The binder, a nanobody, covers a patch of beta strands and neighbouring loops on the putative glyoxalase superfamily protein PhnB. All structures and effects described here are computed predictions, untested by experiment.

Target sequence: MNAIHELYPYLRVRNAARAIEFYAQAFGGVEQFRLTEPGGRIGHAEVKIGPATVMLSDEYPEHDMLGPTGDSRPSVLLHIHCDDVDELFARAVAAGATVVRPLI

Starting binder: QVQLVESGGGSVQAGGSLRLSCAASGYTFSKYLVGWFRQAPGKEREGVAALLAPIGRPYYADSVKGRFTVSLDNAKNTVYLQMNSLKPEDTALYYCAAGGAGLFLIYSPKAYSYWGQGTQVTVSA

Here is the predicted structure of the unmutated complex.
Amino acid sequence: MNAIHELYPYLRVRNAARAIEFYAQAFGGVEQFRLTEPGGRIGHAEVKIGPATVMLSDEYPEHDMLGPTGDSRPSVLLHIHCDDVDELFARAVAAGATVVRPLI
Amino acid sequence: QVQLVESGGGSVQAGGSLRLSCAASGYTFSKYLVGWFRQAPGKEREGVAALLAPIGRPYYADSVKGRFTVSLDNAKNTVYLQMNSLKPEDTALYYCAAGGAGLFLIYSPKAYSYWGQGTQVTVSA
Repeated sequence: MNAIHELYPYLRVRNAARAIEFYAQAFGGVEQFRLTEPGGRIGHAEVKIGPATVMLSDEYPEHDMLGPTGDSRPSVLLHIHCDDVDELFARAVAAGATVVRPLI
Repeated sequence: QVQLVESGGGSVQAGGSLRLSCAASGYTFSKYLVGWFRQAPGKEREGVAALLAPIGRPYYADSVKGRFTVSLDNAKNTVYLQMNSLKPEDTALYYCAAGGAGLFLIYSPKAYSYWGQGTQVTVSA
């Protein structure tokens, strides 16, 4: 059996520096490192949220690697299981998340 | 003022081993993506191995996987390529490349900002 050792979501975002700040404020994400081009574009970053690692980068339009727009309907979600959903929801909204569906 | 200097090339018989070194001045490898490339006569430059230096994660082209090992000595600011079980097809000019930031472009020469002049590896049958 060929063992899979790790699986990571890799996000392409329009502003990776801001996304890293958002994940820190909203979810206690801790930037592990980032790789920055001389012009400031982030080509790769890793953020640890609880036990999970999320990988991300800025857009690379010259390679047709674009992030979602405000109208995007993504088919992939990051599902978070936590001890206090109300607190995390409020924290995420305070950090800038947009509410799509209110807590039930 | 960034300089990368490769060394350790030479001639060996098939099945032999060589260790390439890439020393940097004006640059610190530990914060970047570092790559090894090679170019045989009449062929395009191809990625061989890379190191995501901040966490020490290596990457290898299929043609060299299991035979080549990339590593970094932070104290000496030097990247190594250990080449074992060498084949005549490994004959090429080998380049060290640094300053890469895009993991999805790990084998693209255009993704790297700094280059050495290369060291020749020749493997005889």

Numbering is sequential along each chain, with no antibody scheme. Each variant mutates the template, the best binder so far. Residues are the binder's unless marked as the target's.

## P54Y

Problem: P54 in CDR2 rests on target F33 and L35. True or false: P54Y is predicted to cost some binding.

Solution: True, predicted binding falls. The variant has no reliable placement, perhaps because tyrosine is too bulky or proline shapes the loop.

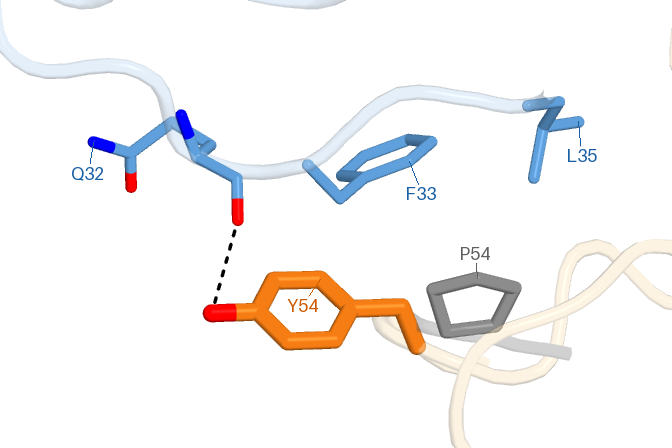
P54Y, with the old side chain gray, the new one orange, and target Q32, F33 and L35 blue. Each close-up shows one of several predicted models, with close polar atoms joined by dashes; the description keeps to bonds found in a majority of the models.

## L52I

Problem: L52 in CDR2 touches target F33, L35 and H44. Is it true that L52I leaves modelled binding unaffected?

Solution: Yes, essentially, and the template stays. Isoleucine keeps only target F33, suggesting that the other two contacts are dispensable.

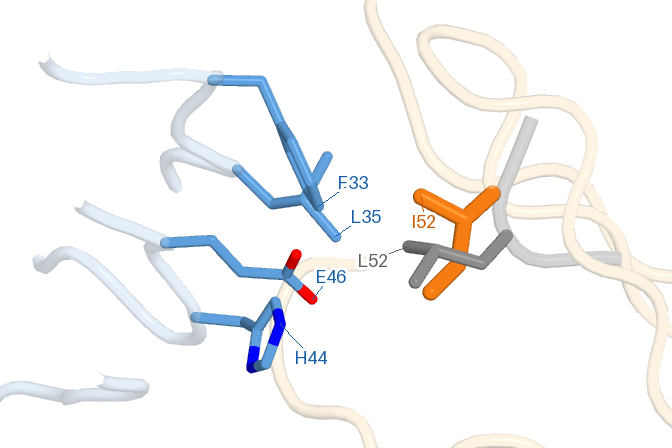
L52I beside target F33, L35 and H44.

## G100I

Problem: G100 in CDR3 grazes target L35. Can you tell whether G100I damages the modelled interface?

Solution: Yes, predicted binding suffers. No dependable pose emerges, possibly because there is no room for a branched side chain.

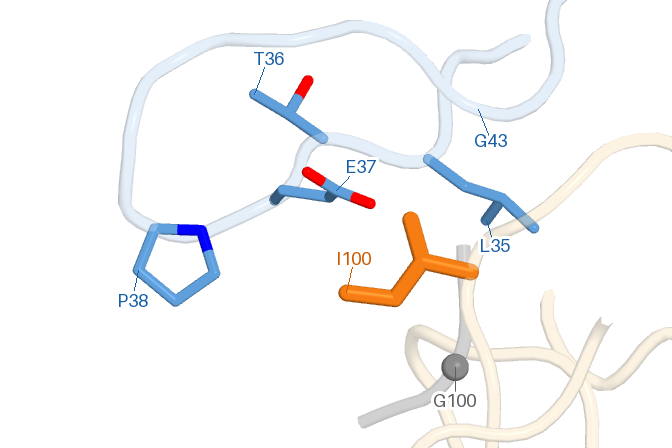
G100I near target L35, T36 and E37.

## L52N

Problem: L52 lies against target F33, L35 and H44. Does L52N improve predicted binding?

Solution: No, the prediction worsens, and the pose is uncertain. Since isoleucine is tolerated, asparagine's polar amide probably suits this greasy patch poorly.

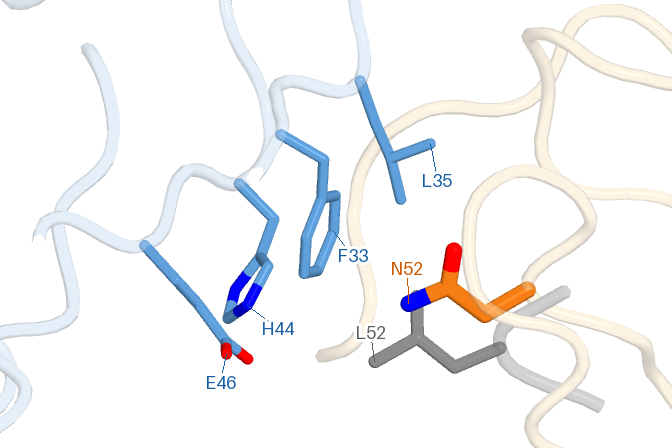
L52N with target F33, L35 and H44.

## R57L

Problem: R57 in CDR2 forms a salt bridge with target E46. Is R57L expected to make the binder stickier?

Solution: No, it is predicted to be less sticky. The model cannot place it firmly, plausibly because leucine offers the acidic residue no partner.

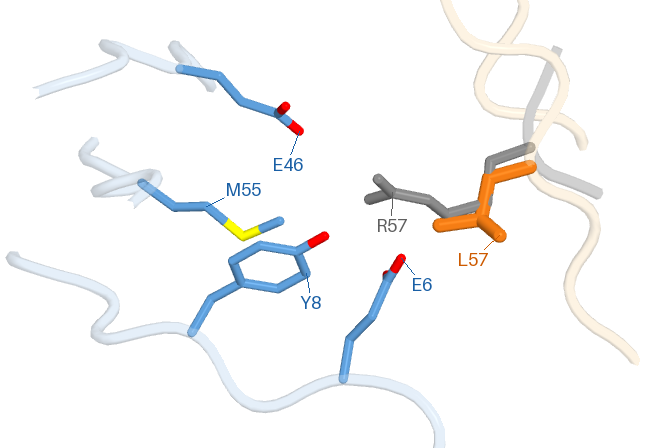
R57L near target E6, Y8 and E46.

## L52F and A101I

Problem: L52 touches target F33, L35 and H44. A101 in CDR3 meets target L35, T36 and E37 and shares a backbone hydrogen bond with target H44. If L52F and A101I are made, does predicted binding suffer?

Solution: Yes, it suffers in the model, and no clear pose remains. Crowding is plausible, though neither mutation can be blamed alone.

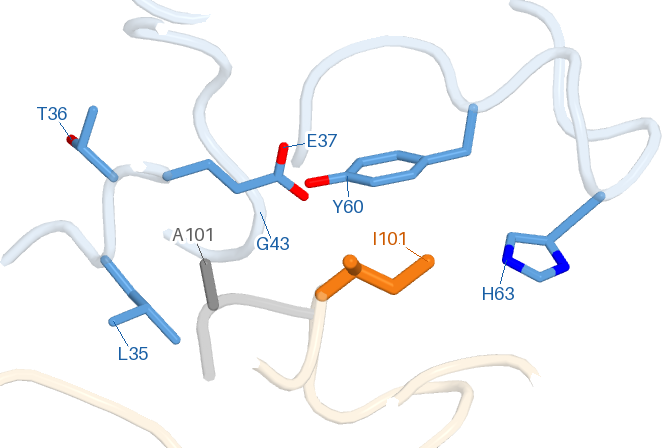
A101I beside target L35, T36 and E37.

## G99W

Problem: G99 in CDR3 makes no lasting target contact. True or false: G99W is expected to cost some binding.

Solution: False; predicted binding rises, and G99W joins the template. Tryptophan lies on target P38 and hydrogen-bonds to the backbone of target T36, likely adding an anchor. In CDR1, Y32 gains target L35 and T36, and L33 gains target L35, which P54 releases.

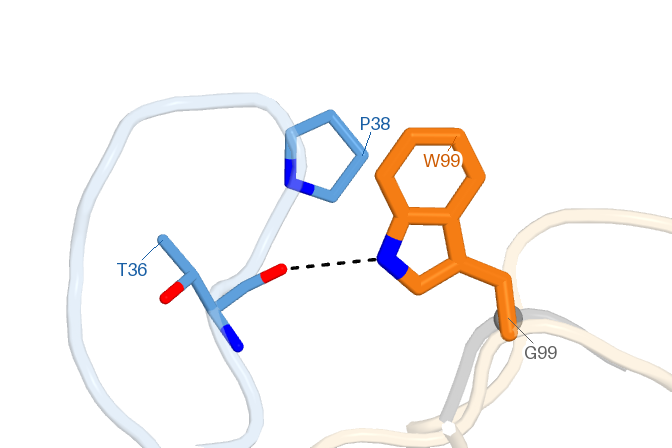
G99W with target T36 and P38.

## L52I and P54T

Problem: L52 and P54 both lean on target F33. Is it true that L52I with P54T leaves predicted binding unaffected?

Solution: No, predicted binding drops sharply, with no trustworthy pose. L52I is neutral in the starting binder, so suspicion falls on losing the rigid proline, or on the combination.

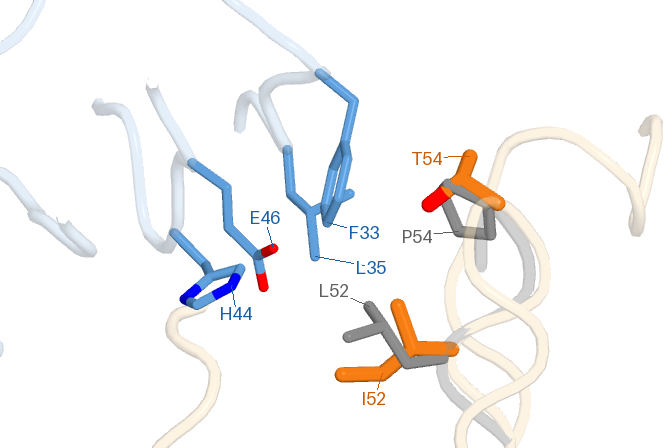
L52I and P54T, laid onto the template's pose, near target F33 and L35.

## L33V and F104V

Problem: L33 touches target L35, and F104 in CDR3 meets target Y60 and M65. Can you tell whether L33V with F104V damages the modelled interface?

Solution: Yes, predicted binding suffers badly. The placement is unresolved; the shorter valines may fall short of their partners, but their effects cannot be separated.

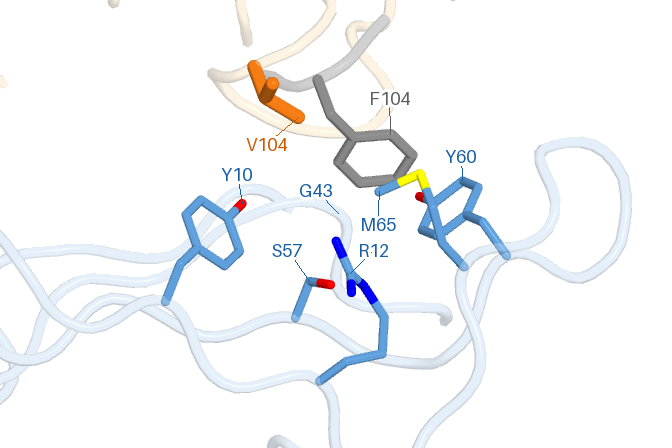
F104V near target Y10, Y60 and M65.

## G102N

Problem: G102 in CDR3 only brushes target G43 and Y60. Does G102N improve predicted binding?

Solution: Yes, the prediction improves, and G102N is carried forward. Asparagine settles against target Y60, perhaps filling a gap. F104 trades target Y60 for target Y10, and L105 gains target M65.

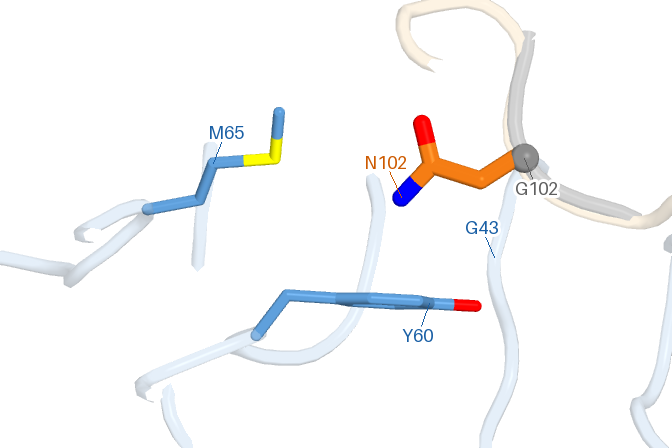
G102N beside target G43, Y60 and M65.

## L103D

Problem: L103 in CDR3 rests against target H44. Is L103D expected to make the binder stickier?

Solution: No, it is predicted to be far less sticky, and lacks a settled pose. Burying a charge in place of a hydrophobic contact is probably costly.

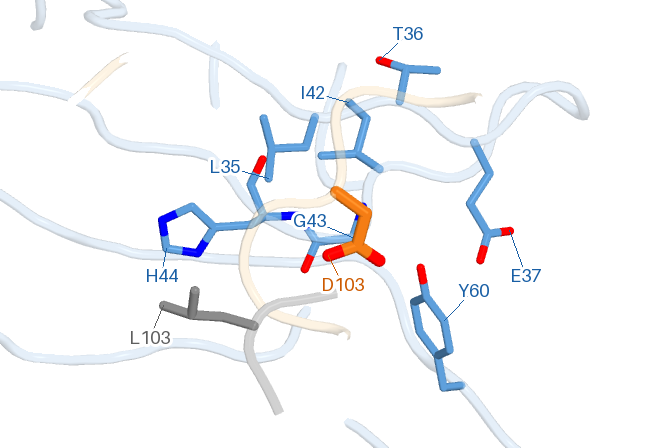
L103D, laid onto the template's pose, near target E37, G43 and H44.

## A101S and L103F

Problem: A101 touches target L35 and E37 and hydrogen-bonds to the backbone of target H44, which L103 also contacts. If A101S and L103F are made, does modelled binding suffer?

Solution: Yes, the prediction worsens. Serine keeps alanine's contacts and phenylalanine adds target Y10, but L105 loses target Y60. That loss or serine's polarity may matter, though the contacts give no clear explanation.

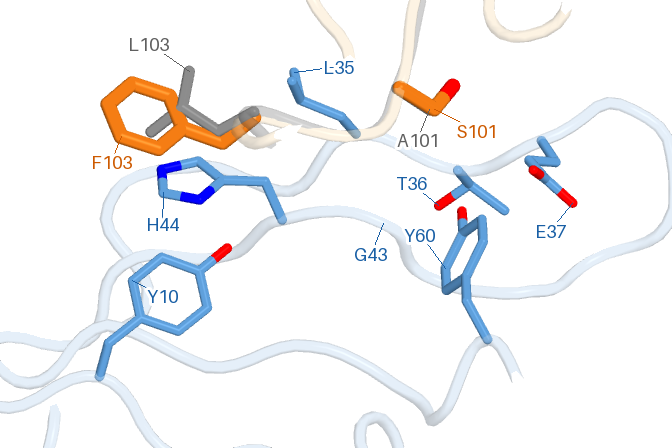
A101S and L103F with target Y10, L35, E37 and H44.

## R57K

Problem: In this template, R57 merely skims target Y8 and M55. True or false: R57K is predicted to cost some binding.

Solution: False; modelled binding is retained, and the template keeps R57. Lysine finds no steady contact, but it preserves the charge and probably has little to lose.

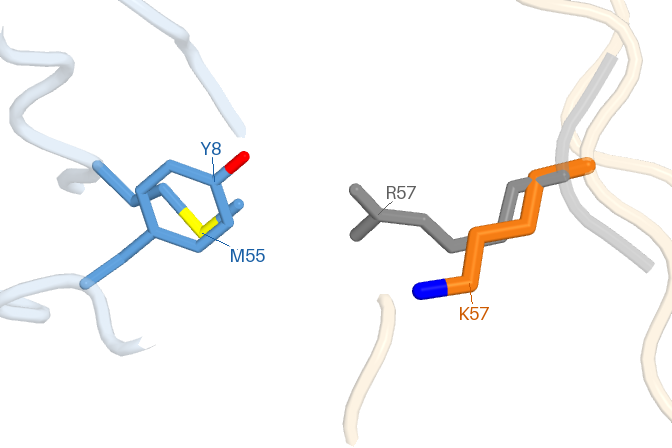
R57K near target Y8 and M55.

## L33Y and L52F

Problem: L33 touches target L35, while L52 touches target F33 and L35. Is it true that L33Y with L52F leaves computed binding unaffected?

Solution: No, computed binding drops. Both rings keep those partners, K31 gains target L35, and S113 gains target P38. However, P54 and I55 lose target F33, and A101 loses target E37, suggesting that the added bulk displaces neighbours.

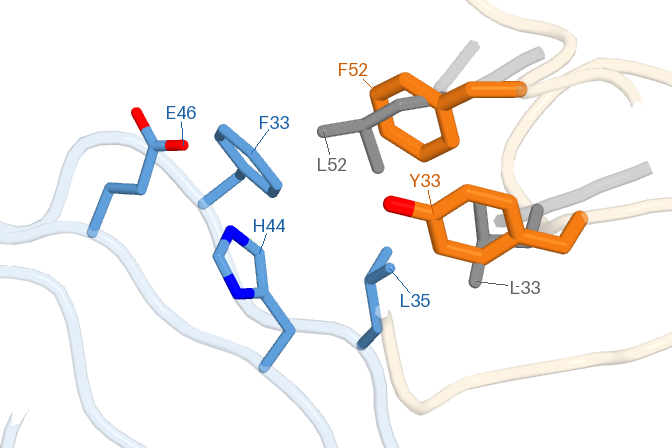
L33Y and L52F beside target F33 and L35.

## L105Y

Problem: L105 in CDR3 nestles among target Y60, H63 and M65. Can you tell whether L105Y damages the modelled interface?

Solution: Yes, binding is expected to suffer. Tyrosine keeps target H63 and M65 but loses target Y60, so its long, flat side chain probably fits less snugly.

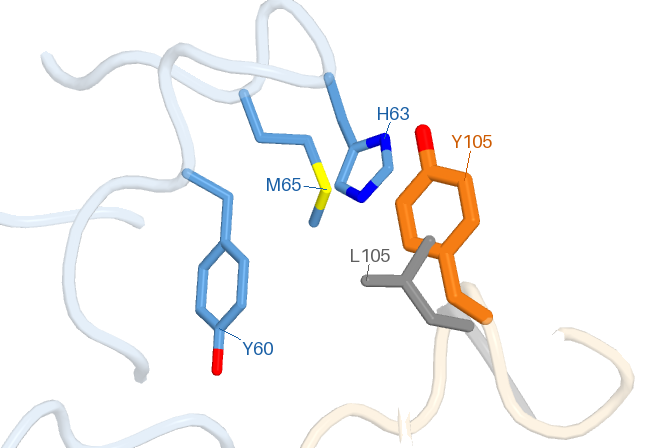
L105Y with target Y60, H63 and M65.

## Y32D and L105P

Problem: Y32 covers target L35 and T36, and L105 meets target Y60, H63 and M65. Does Y32D with L105P improve predicted binding?

Solution: No, the prediction is far worse, with no convincing pose. Aspartate removes an aromatic surface and proline may distort CDR3; either could be responsible.

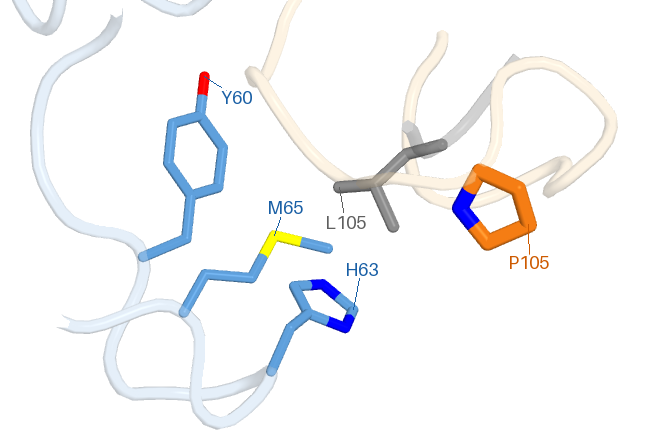
L105P, laid onto the template's pose, near target Y60, H63 and M65.

## Y32L

Problem: Y32 lies across target L35 and T36. Is Y32L expected to make the binder stickier?

Solution: No, it is modelled as less sticky. Leucine only grazes target L35. Although S113 gains target P38, L33 loses target L35 and A101 loses target E37, so the broad ring likely supports nearby packing.

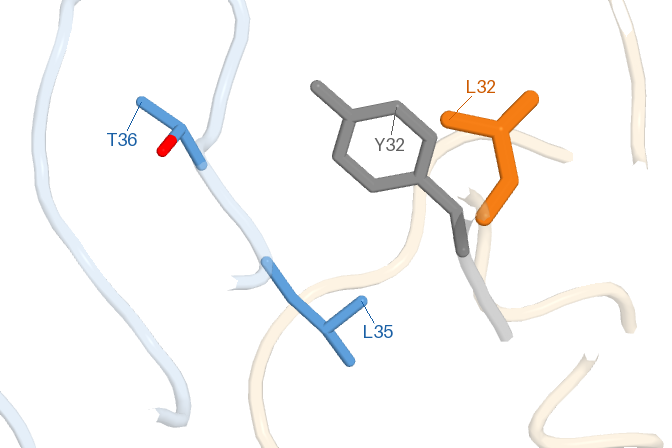
Y32L beside target L35 and T36.

## L33I and I55R

Problem: L33 touches target L35, and I55 in CDR2 touches target F33. If L33I and I55R are made, does predicted binding suffer?

Solution: No, predicted binding improves, and both mutations are kept. Isoleucine retains target L35, though L52 loses it. Arginine still lies along target F33 and adds a salt bridge with target E46. That pairing plausibly helps, but neither mutation is tested alone.

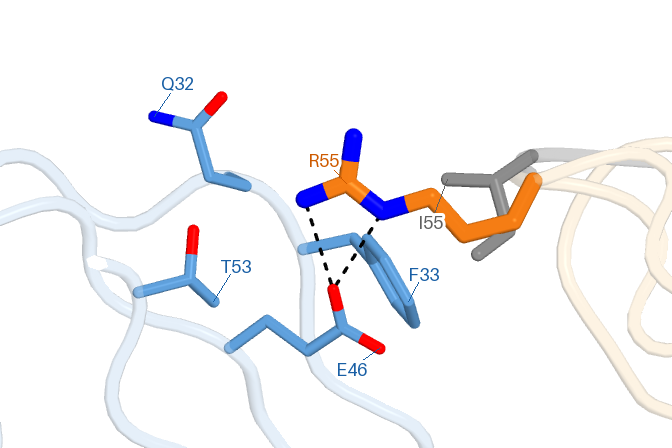
I55R with target F33 and E46.

## What the target wants

The best design carries L33I, I55R, G99W and G102N. It is predicted to bind far better than the starting binder, with a confidently modelled interface.

Final sequence: QVQLVESGGGSVQAGGSLRLSCAASGYTFSKYIVGWFRQAPGKEREGVAALLAPRGRPYYADSVKGRFTVSLDNAKNTVYLQMNSLKPEDTALYYCAAWGANLFLIYSPKAYSYWGQGTQVTVSA

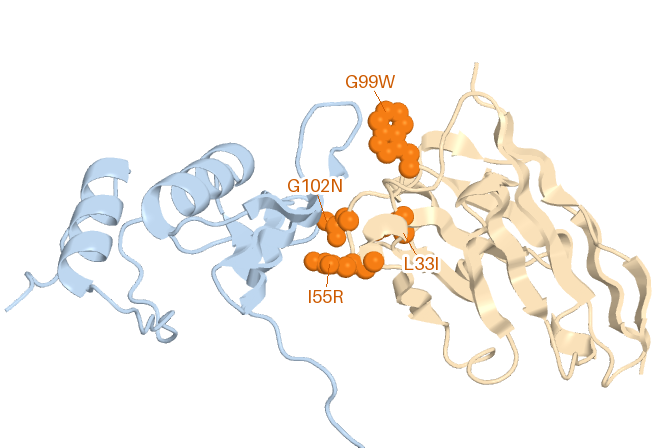
The final complex, with the target pale blue, the binder pale orange and the mutated side chains as orange spheres.

The predictions favor compact hydrophobic residues over target F33 and L35, supplied by I33, L52 and P54, with aromatic Y32 spanning target L35 and T36. Long, positive side chains suit the acidic residues nearby: R55 pairs with target E46, and R57 now pairs with target E6.

In CDR3, they favor tryptophan at 99 against target T36 and P38, glycine at 100, and a small alanine at 101 whose backbone pairs with target H44. Asparagine at 102 meets target Y60. Hydrophobic L103, F104 and L105 complete the interface over target H44, Y10, Y60, H63 and M65.

The predictions argue against asparagine at 52, aspartate at 103, tyrosine at 54 or 105, isoleucine at 100, and leucine at 32 or 57. Aromatic rings at 33 and 52 together also fare poorly. Added size seems most useful where it reaches an unused part of the target without crowding existing contacts.